# Mutating a nanobody against a VOC domain-containing protein

The starting design was a 117-residue nanobody that rested all three of its CDR loops on a VOC domain-containing protein.

Target sequence: MDVLSSRVLLRTADPVRSQAFYRDVLGLAVYREFGPPEHPGVVFFLGNGLLEVSGGGSTPPRGLALWVQVRDLAAEVARLAEAGVPVVEEPRRQPWGLLEAVLADPDGVQLVLVEVPADHPLRRDQR

Starting nanobody: QLQLVESGGGLVQAGGSMRLSCAASGFSYNVAVGWHRQAPGKQRELVAKIWANSIKYDDSVKGRFTISRDNTKNTVYLQMNSLKVEDTAVYYCAATKAKRGKVTHYWGQGTQVTVSS

Residues are numbered sequentially along each chain, not by an antibody scheme. All structures, and each mutation's effect on binding, were computed rather than measured.

CDR1 lay along the target's helical stretch from Arg17 to Val25. In CDR2, Trp51 sat among the target's Phe21, Gly84, Val85, Pro86, Asp105 and Pro106. CDR3 reached from the target's Asp24 and Val25 to a second helix bearing Arg79, Glu82 and Ala83. Each mutant was compared with its parent, the best design up to that point.

## CDR3 at the helices

Changing alanine 98 to tyrosine greatly reduced predicted binding. The alanine's methyl group had rested against the target's Val25, whereas the mutant could not be placed reliably. There was probably too little room for an aromatic ring.

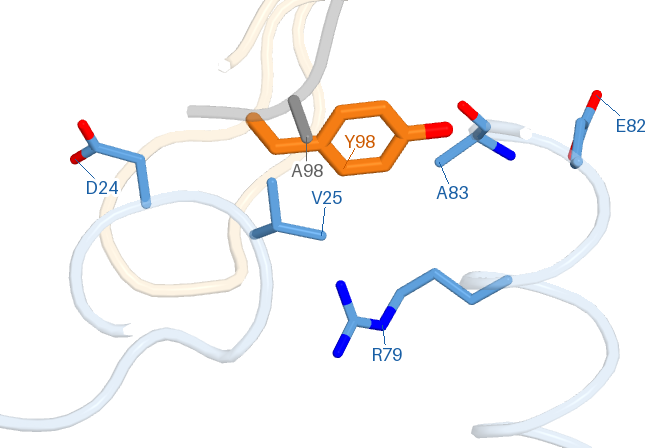
Alanine 98 (gray) to tyrosine (orange), with the target's Val25, Arg79 and Ala83 among the residues in blue. Only one of the repeated predictions is pictured each time, with dashes for its possible hydrogen bonds; the discussion ignores those that don't recur across predictions.

Mutating glycine 101 to alanine left predicted binding essentially unchanged. The glycine's backbone hydrogen bonds to the target's Asp24 and Arg79 disappeared, as did one from the binder's Arg100 to Asp24. Those bonds were apparently dispensable here. Like every neutral mutation, this one was not kept.

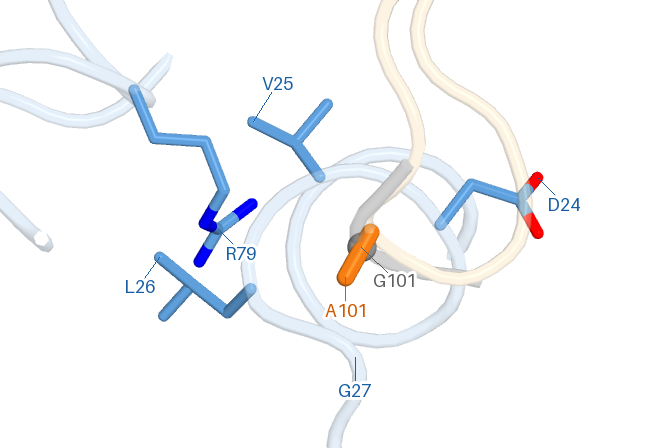
Glycine 101 to alanine, near the target's Asp24 and Arg79.

## CDR2 and the target's prolines

With isoleucine 55 changed to threonine, the nanobody was expected to bind about as well as its parent. Neither side chain made lasting contact with the target.

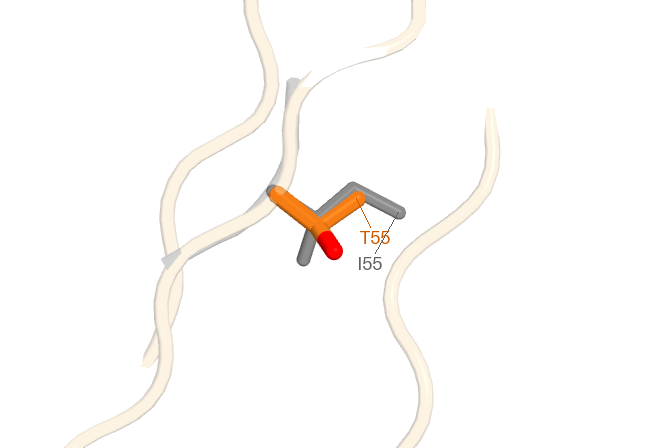
Isoleucine 55 to threonine, with no target residue near enough to show.

Tryptophan 51 to phenylalanine made little difference to predicted binding. The smaller ring still met the target's Phe21, Gly84 and Val85, although it no longer reached Pro86, Asp105 or Pro106. An aromatic group in the retained part of the site seemed sufficient.

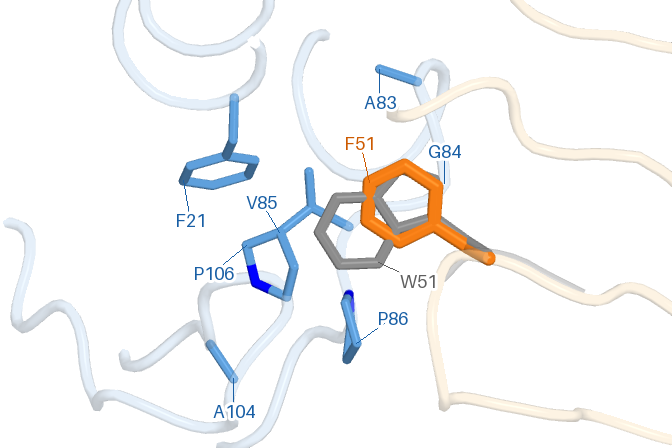
Tryptophan 51 to phenylalanine, among the target's Phe21, Val85, Pro86 and Pro106.

## The span from CDR2 to CDR3

Serine 54 to tyrosine, combined with threonine 96 to valine, gave a better predicted binder. In CDR2, the serine had only grazed the target's Pro86, but the tyrosine lay against both Pro86 and Pro106 and hydrogen-bonded to the backbone of Asp105. In CDR3, Val96 touched the target's Ala83 more lightly than threonine had. Aromatic rings stack well on proline, making the tyrosine the likelier contributor, although the pairing left this unproven. The double mutant became the parent.

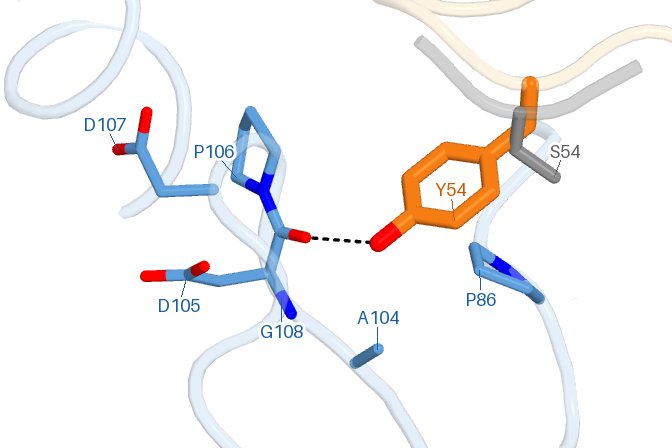
Serine 54 to tyrosine, beside the target's Pro86, Asp105 and Pro106.

Changing valine 103 to leucine in CDR3 improved predicted binding. In the parent, the valine had met only the target's Glu82, while the longer leucine also reached Arg79 and Ala83. It plausibly covered more of the helix, including the nonpolar stems of the two charged side chains. Leu103 was carried forward.

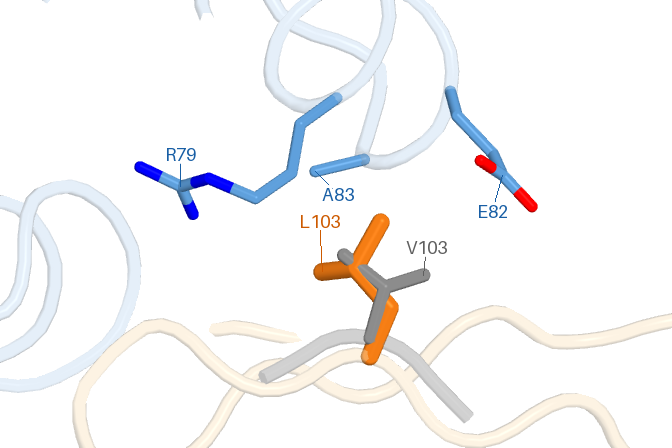
Valine 103 to leucine, with the target's Arg79, Glu82 and Ala83.

Tryptophan 51 to isoleucine produced a much poorer predicted binder. The nanobody settled in a different orientation, with Ile51 against the target's Pro86, Val87 and Val88 and out of contact with Phe21. Since phenylalanine had been tolerated, the site appeared to need a flat ring, which a branched aliphatic chain could not imitate.

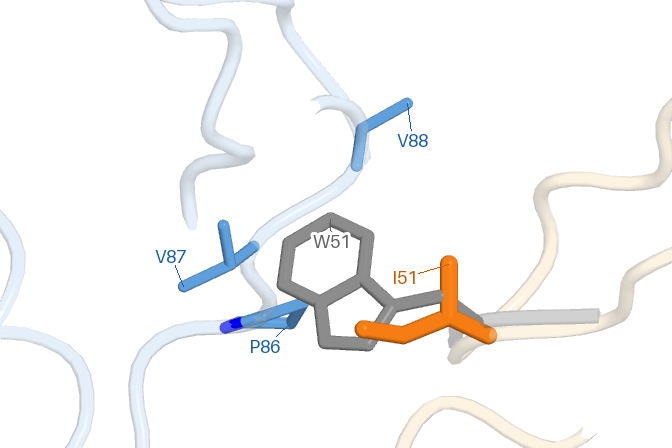
Tryptophan 51 to isoleucine, with the parent overlaid on the mutant's pose near the target's Pro86, Val87 and Val88.

When leucine 103 was changed to lysine, predicted binding was sharply reduced. No dependable model of the complex emerged. Lysine would put a positive charge where leucine had lain against the target's Arg79, Glu82 and Ala83, and the acidic Glu82 apparently could not compensate.

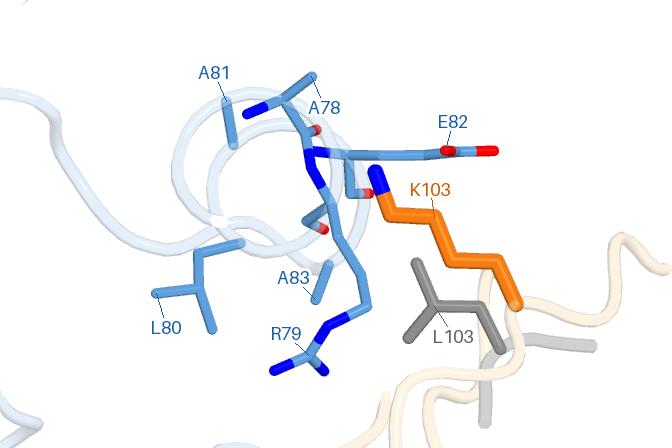
Leucine 103 to lysine, overlaid on the parent's pose beside the target's Arg79, Glu82 and Ala83.

Lysine 102 to glutamine, in the same loop, left predicted binding about level. Both residues merely brushed the target's Asp24, so the lysine's charge had probably contributed little.

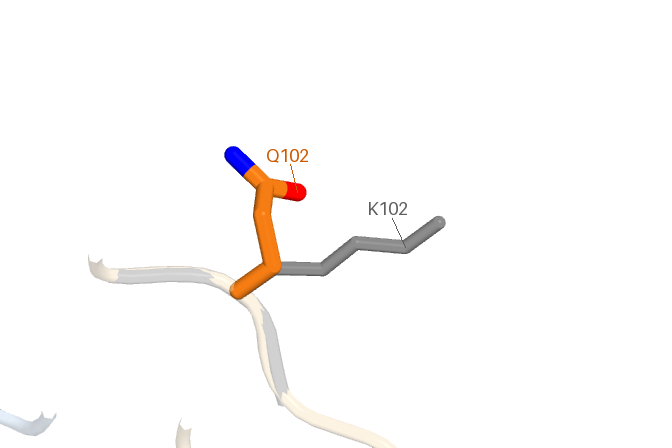
Lysine 102 to glutamine, with no target residue close enough to appear.

Returning tyrosine 54 to serine and valine 96 to threonine reduced predicted binding. Ser54 still touched the target's Pro86 but lost Pro106 and the hydrogen bonds that, in this parent, ran to the backbones of Asp105 and Gly108. Position 96 made only faint contact with either residue in place, which again pointed to the tyrosine.

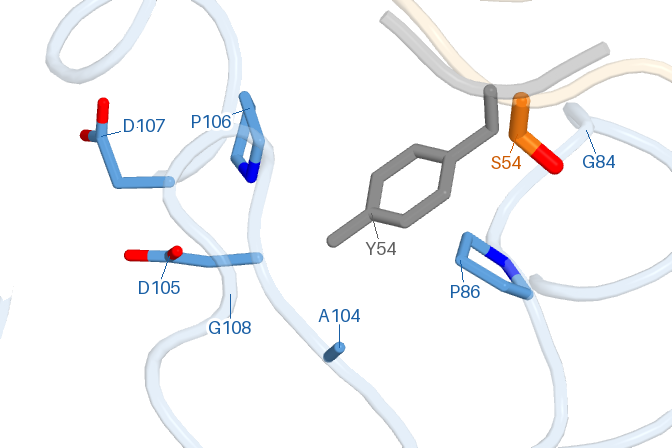
Tyrosine 54 to serine, with the target's Pro86, Asp105, Pro106 and Gly108.

Asparagine 53 to threonine, together with arginine 100 to histidine, yielded a comparable predicted binder. CDR2 gave up a hydrogen bond to the target's Arg17 at no evident cost. In CDR3, His100 preserved the hydrogen bonds to the target's Asp24, which came from the binder's backbone and so did not require arginine.

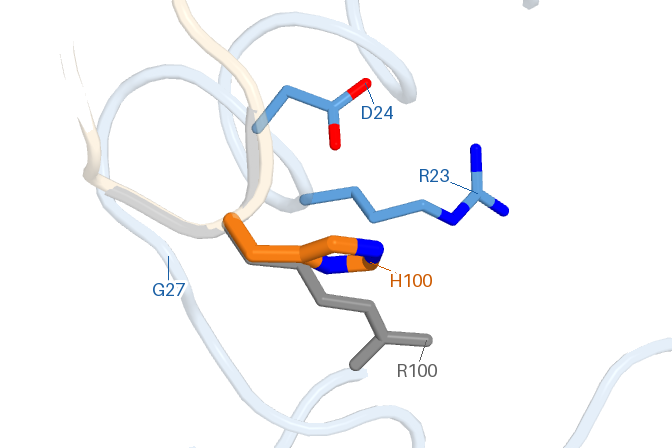
Arginine 100 to histidine, near the target's Arg23, Asp24 and Gly27.

The mutant carrying glycine 101 to asparagine was expected to be a weaker binder. Asn101 kept the backbone bond to the target's Asp24, and it both leaned on and hydrogen-bonded to Arg79. These contacts did not explain the loss.

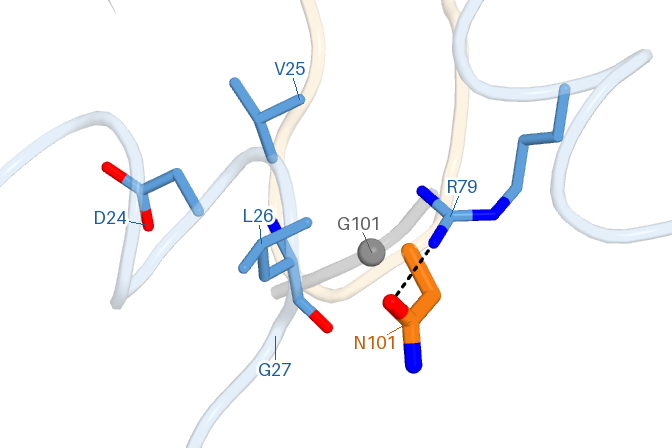
Glycine 101 to asparagine, beside the target's Asp24 and Arg79.

Pairing alanine 98 to asparagine with arginine 100 to tyrosine greatly reduced predicted binding. Asn98 kept contact with the target's Val25 and added Ala83 and a hydrogen bond to Arg79. Tyr100 held one backbone bond to the target's Asp24 and touched Gly27, while the binder's Gly101 lost its hydrogen bonds. Losing those had been harmless earlier, so crowding at position 98 was a plausible cause, though Tyr100 could have shared the blame.

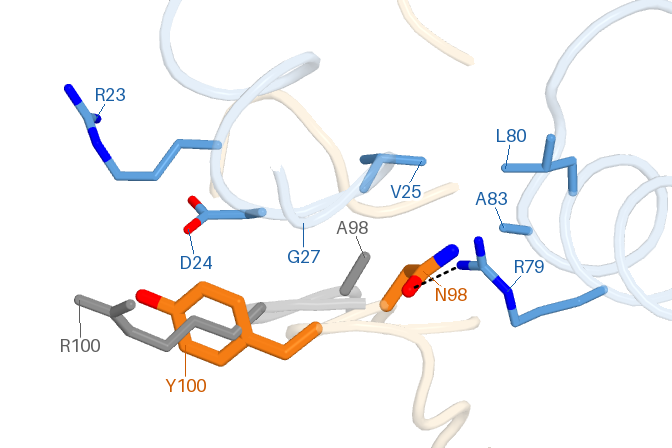
Alanine 98 to asparagine and arginine 100 to tyrosine, with the target's Asp24, Val25, Gly27 and Arg79.

Tyrosine 54 to leucine with arginine 100 to glutamate made a far poorer predicted binder, for which no trustworthy placement was found. Leucine lacked the ring and hydroxyl that had engaged the target's prolines and nearby backbone, and glutamate may have been repelled by the target's Asp24. The two effects could not be separated.

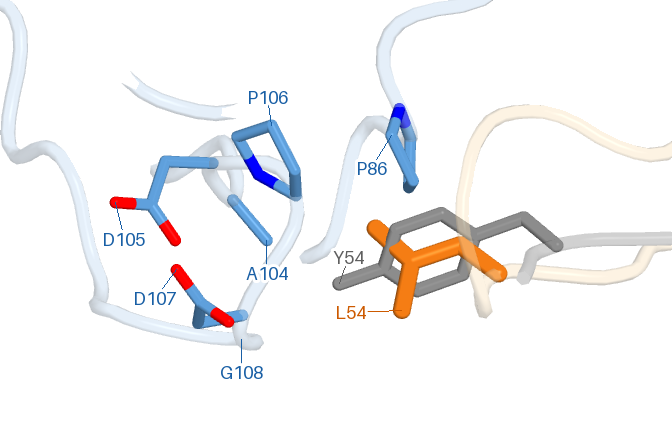
Tyrosine 54 to leucine, near the target's Pro86, Asp105 and Pro106.

## CDR1 and CDR2 around the target's Arg17 and Pro106

Changing asparagine 30 to serine and asparagine 53 to tyrosine reduced predicted binding. In CDR1, Asn30 had rested on the target's Asp24, whereas serine only skimmed that helix. In CDR2, Tyr53 traded the hydrogen bond with the target's Arg17 for contact with Pro106 and Asp107. The Thr53 mutant had shed the same bond harmlessly, suggesting that the shorter serine or the bulkier tyrosine was responsible.

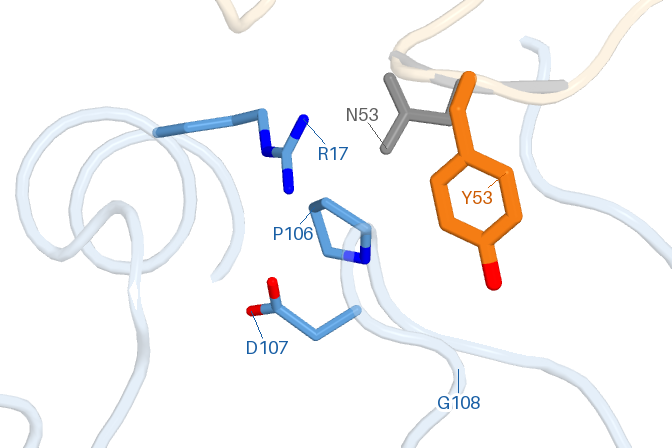
Asparagine 53 to tyrosine, with the target's Arg17, Pro106 and Asp107.

Tyrosine 54 to valine was expected to give a weaker binder. Valine retained contact with the target's Pro86 but neither reached Pro106 nor bonded to the backbone. As a single mutation, it showed that the tyrosine mattered in its own right.

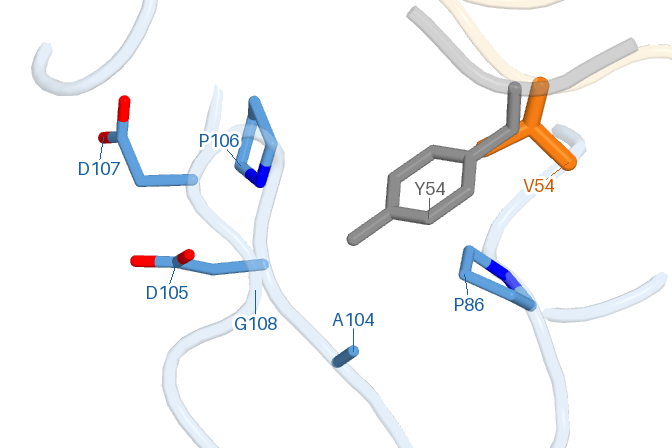
Tyrosine 54 to valine, beside the target's Pro86, Asp105 and Pro106.

Tyrosine 29 to aspartate and asparagine 30 to leucine, both in CDR1, together improved predicted binding. Tyr29 had lain against the target's Val16 and Arg17, and the aspartate formed a salt bridge with that arginine. Leu30 left the target's Asp24 for Arg17, Ala20, Phe21 and Pro106, a largely nonpolar patch suited to leucine. The binder's Trp51 also gained a hydrogen bond to the backbone of the target's Ala83. Either mutation could have driven the gain, and both were kept.

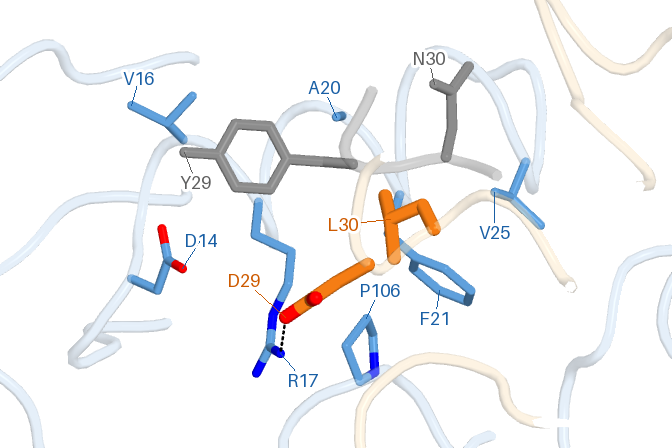
Tyrosine 29 to aspartate and asparagine 30 to leucine, with the target's Arg17, Ala20, Phe21 and Pro106.

Combining leucine 30 to aspartate with tryptophan 51 to methionine severely reduced predicted binding, and the complex could not be modelled with confidence. Both original side chains had touched the target's Phe21 and Pro106. Adding a charge there while removing the aromatic ring probably disrupted this shared hydrophobic cluster.

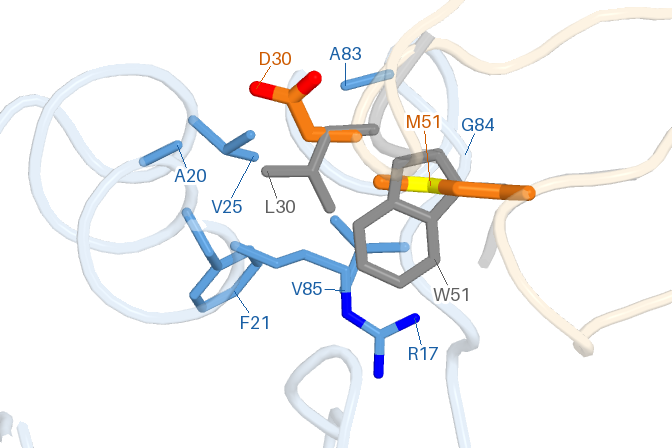
Leucine 30 to aspartate and tryptophan 51 to methionine, overlaid on the parent's pose near the target's Ala20, Phe21 and Val85.

## The whole interface

The best design carried Asp29, Leu30, Tyr54, Val96 and Leu103. It was a far better predicted binder than the starting nanobody, and its interface was modelled with confidence.

Final nanobody: QLQLVESGGGLVQAGGSMRLSCAASGFSDLVAVGWHRQAPGKQRELVAKIWANYIKYDDSVKGRFTISRDNTKNTVYLQMNSLKVEDTAVYYCAAVKAKRGKLTHYWGQGTQVTVSS

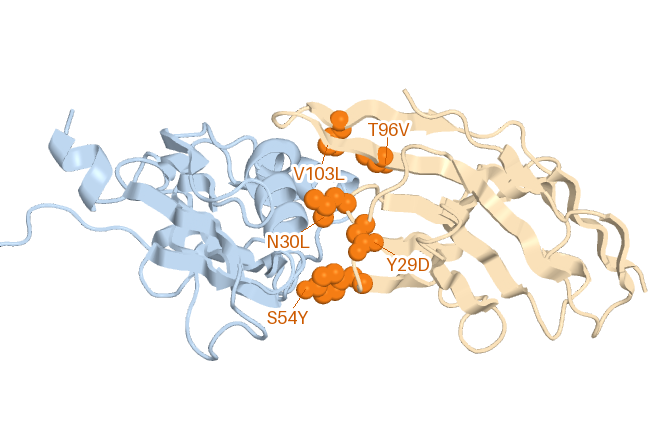
The final complex, with the target pale blue, the nanobody pale orange and the mutated side chains as orange spheres.

The predictions favored aromatic rings at two CDR2 positions: tryptophan or phenylalanine at 51, against the target's Phe21 and Val85, and tyrosine at 54, spanning the target's Pro86 and Pro106 and bonding to the adjacent backbone. In CDR1, they favored aspartate at 29, facing the target's Arg17, together with leucine at 30 on the nonpolar patch. CDR3 did best with a small alanine at 98 and a leucine at 103 along the second helix, where the binder's His105 also hydrogen-bonded to the target's Glu82.

Binder positions 53, 55, 100 and 102 accepted modest substitutions, and 101 accepted alanine. The changes to avoid were aliphatic replacements at 51 or 54, larger residues at 98, asparagine at 101, lysine at 103 and, less certainly, acidic residues at 30 or 100.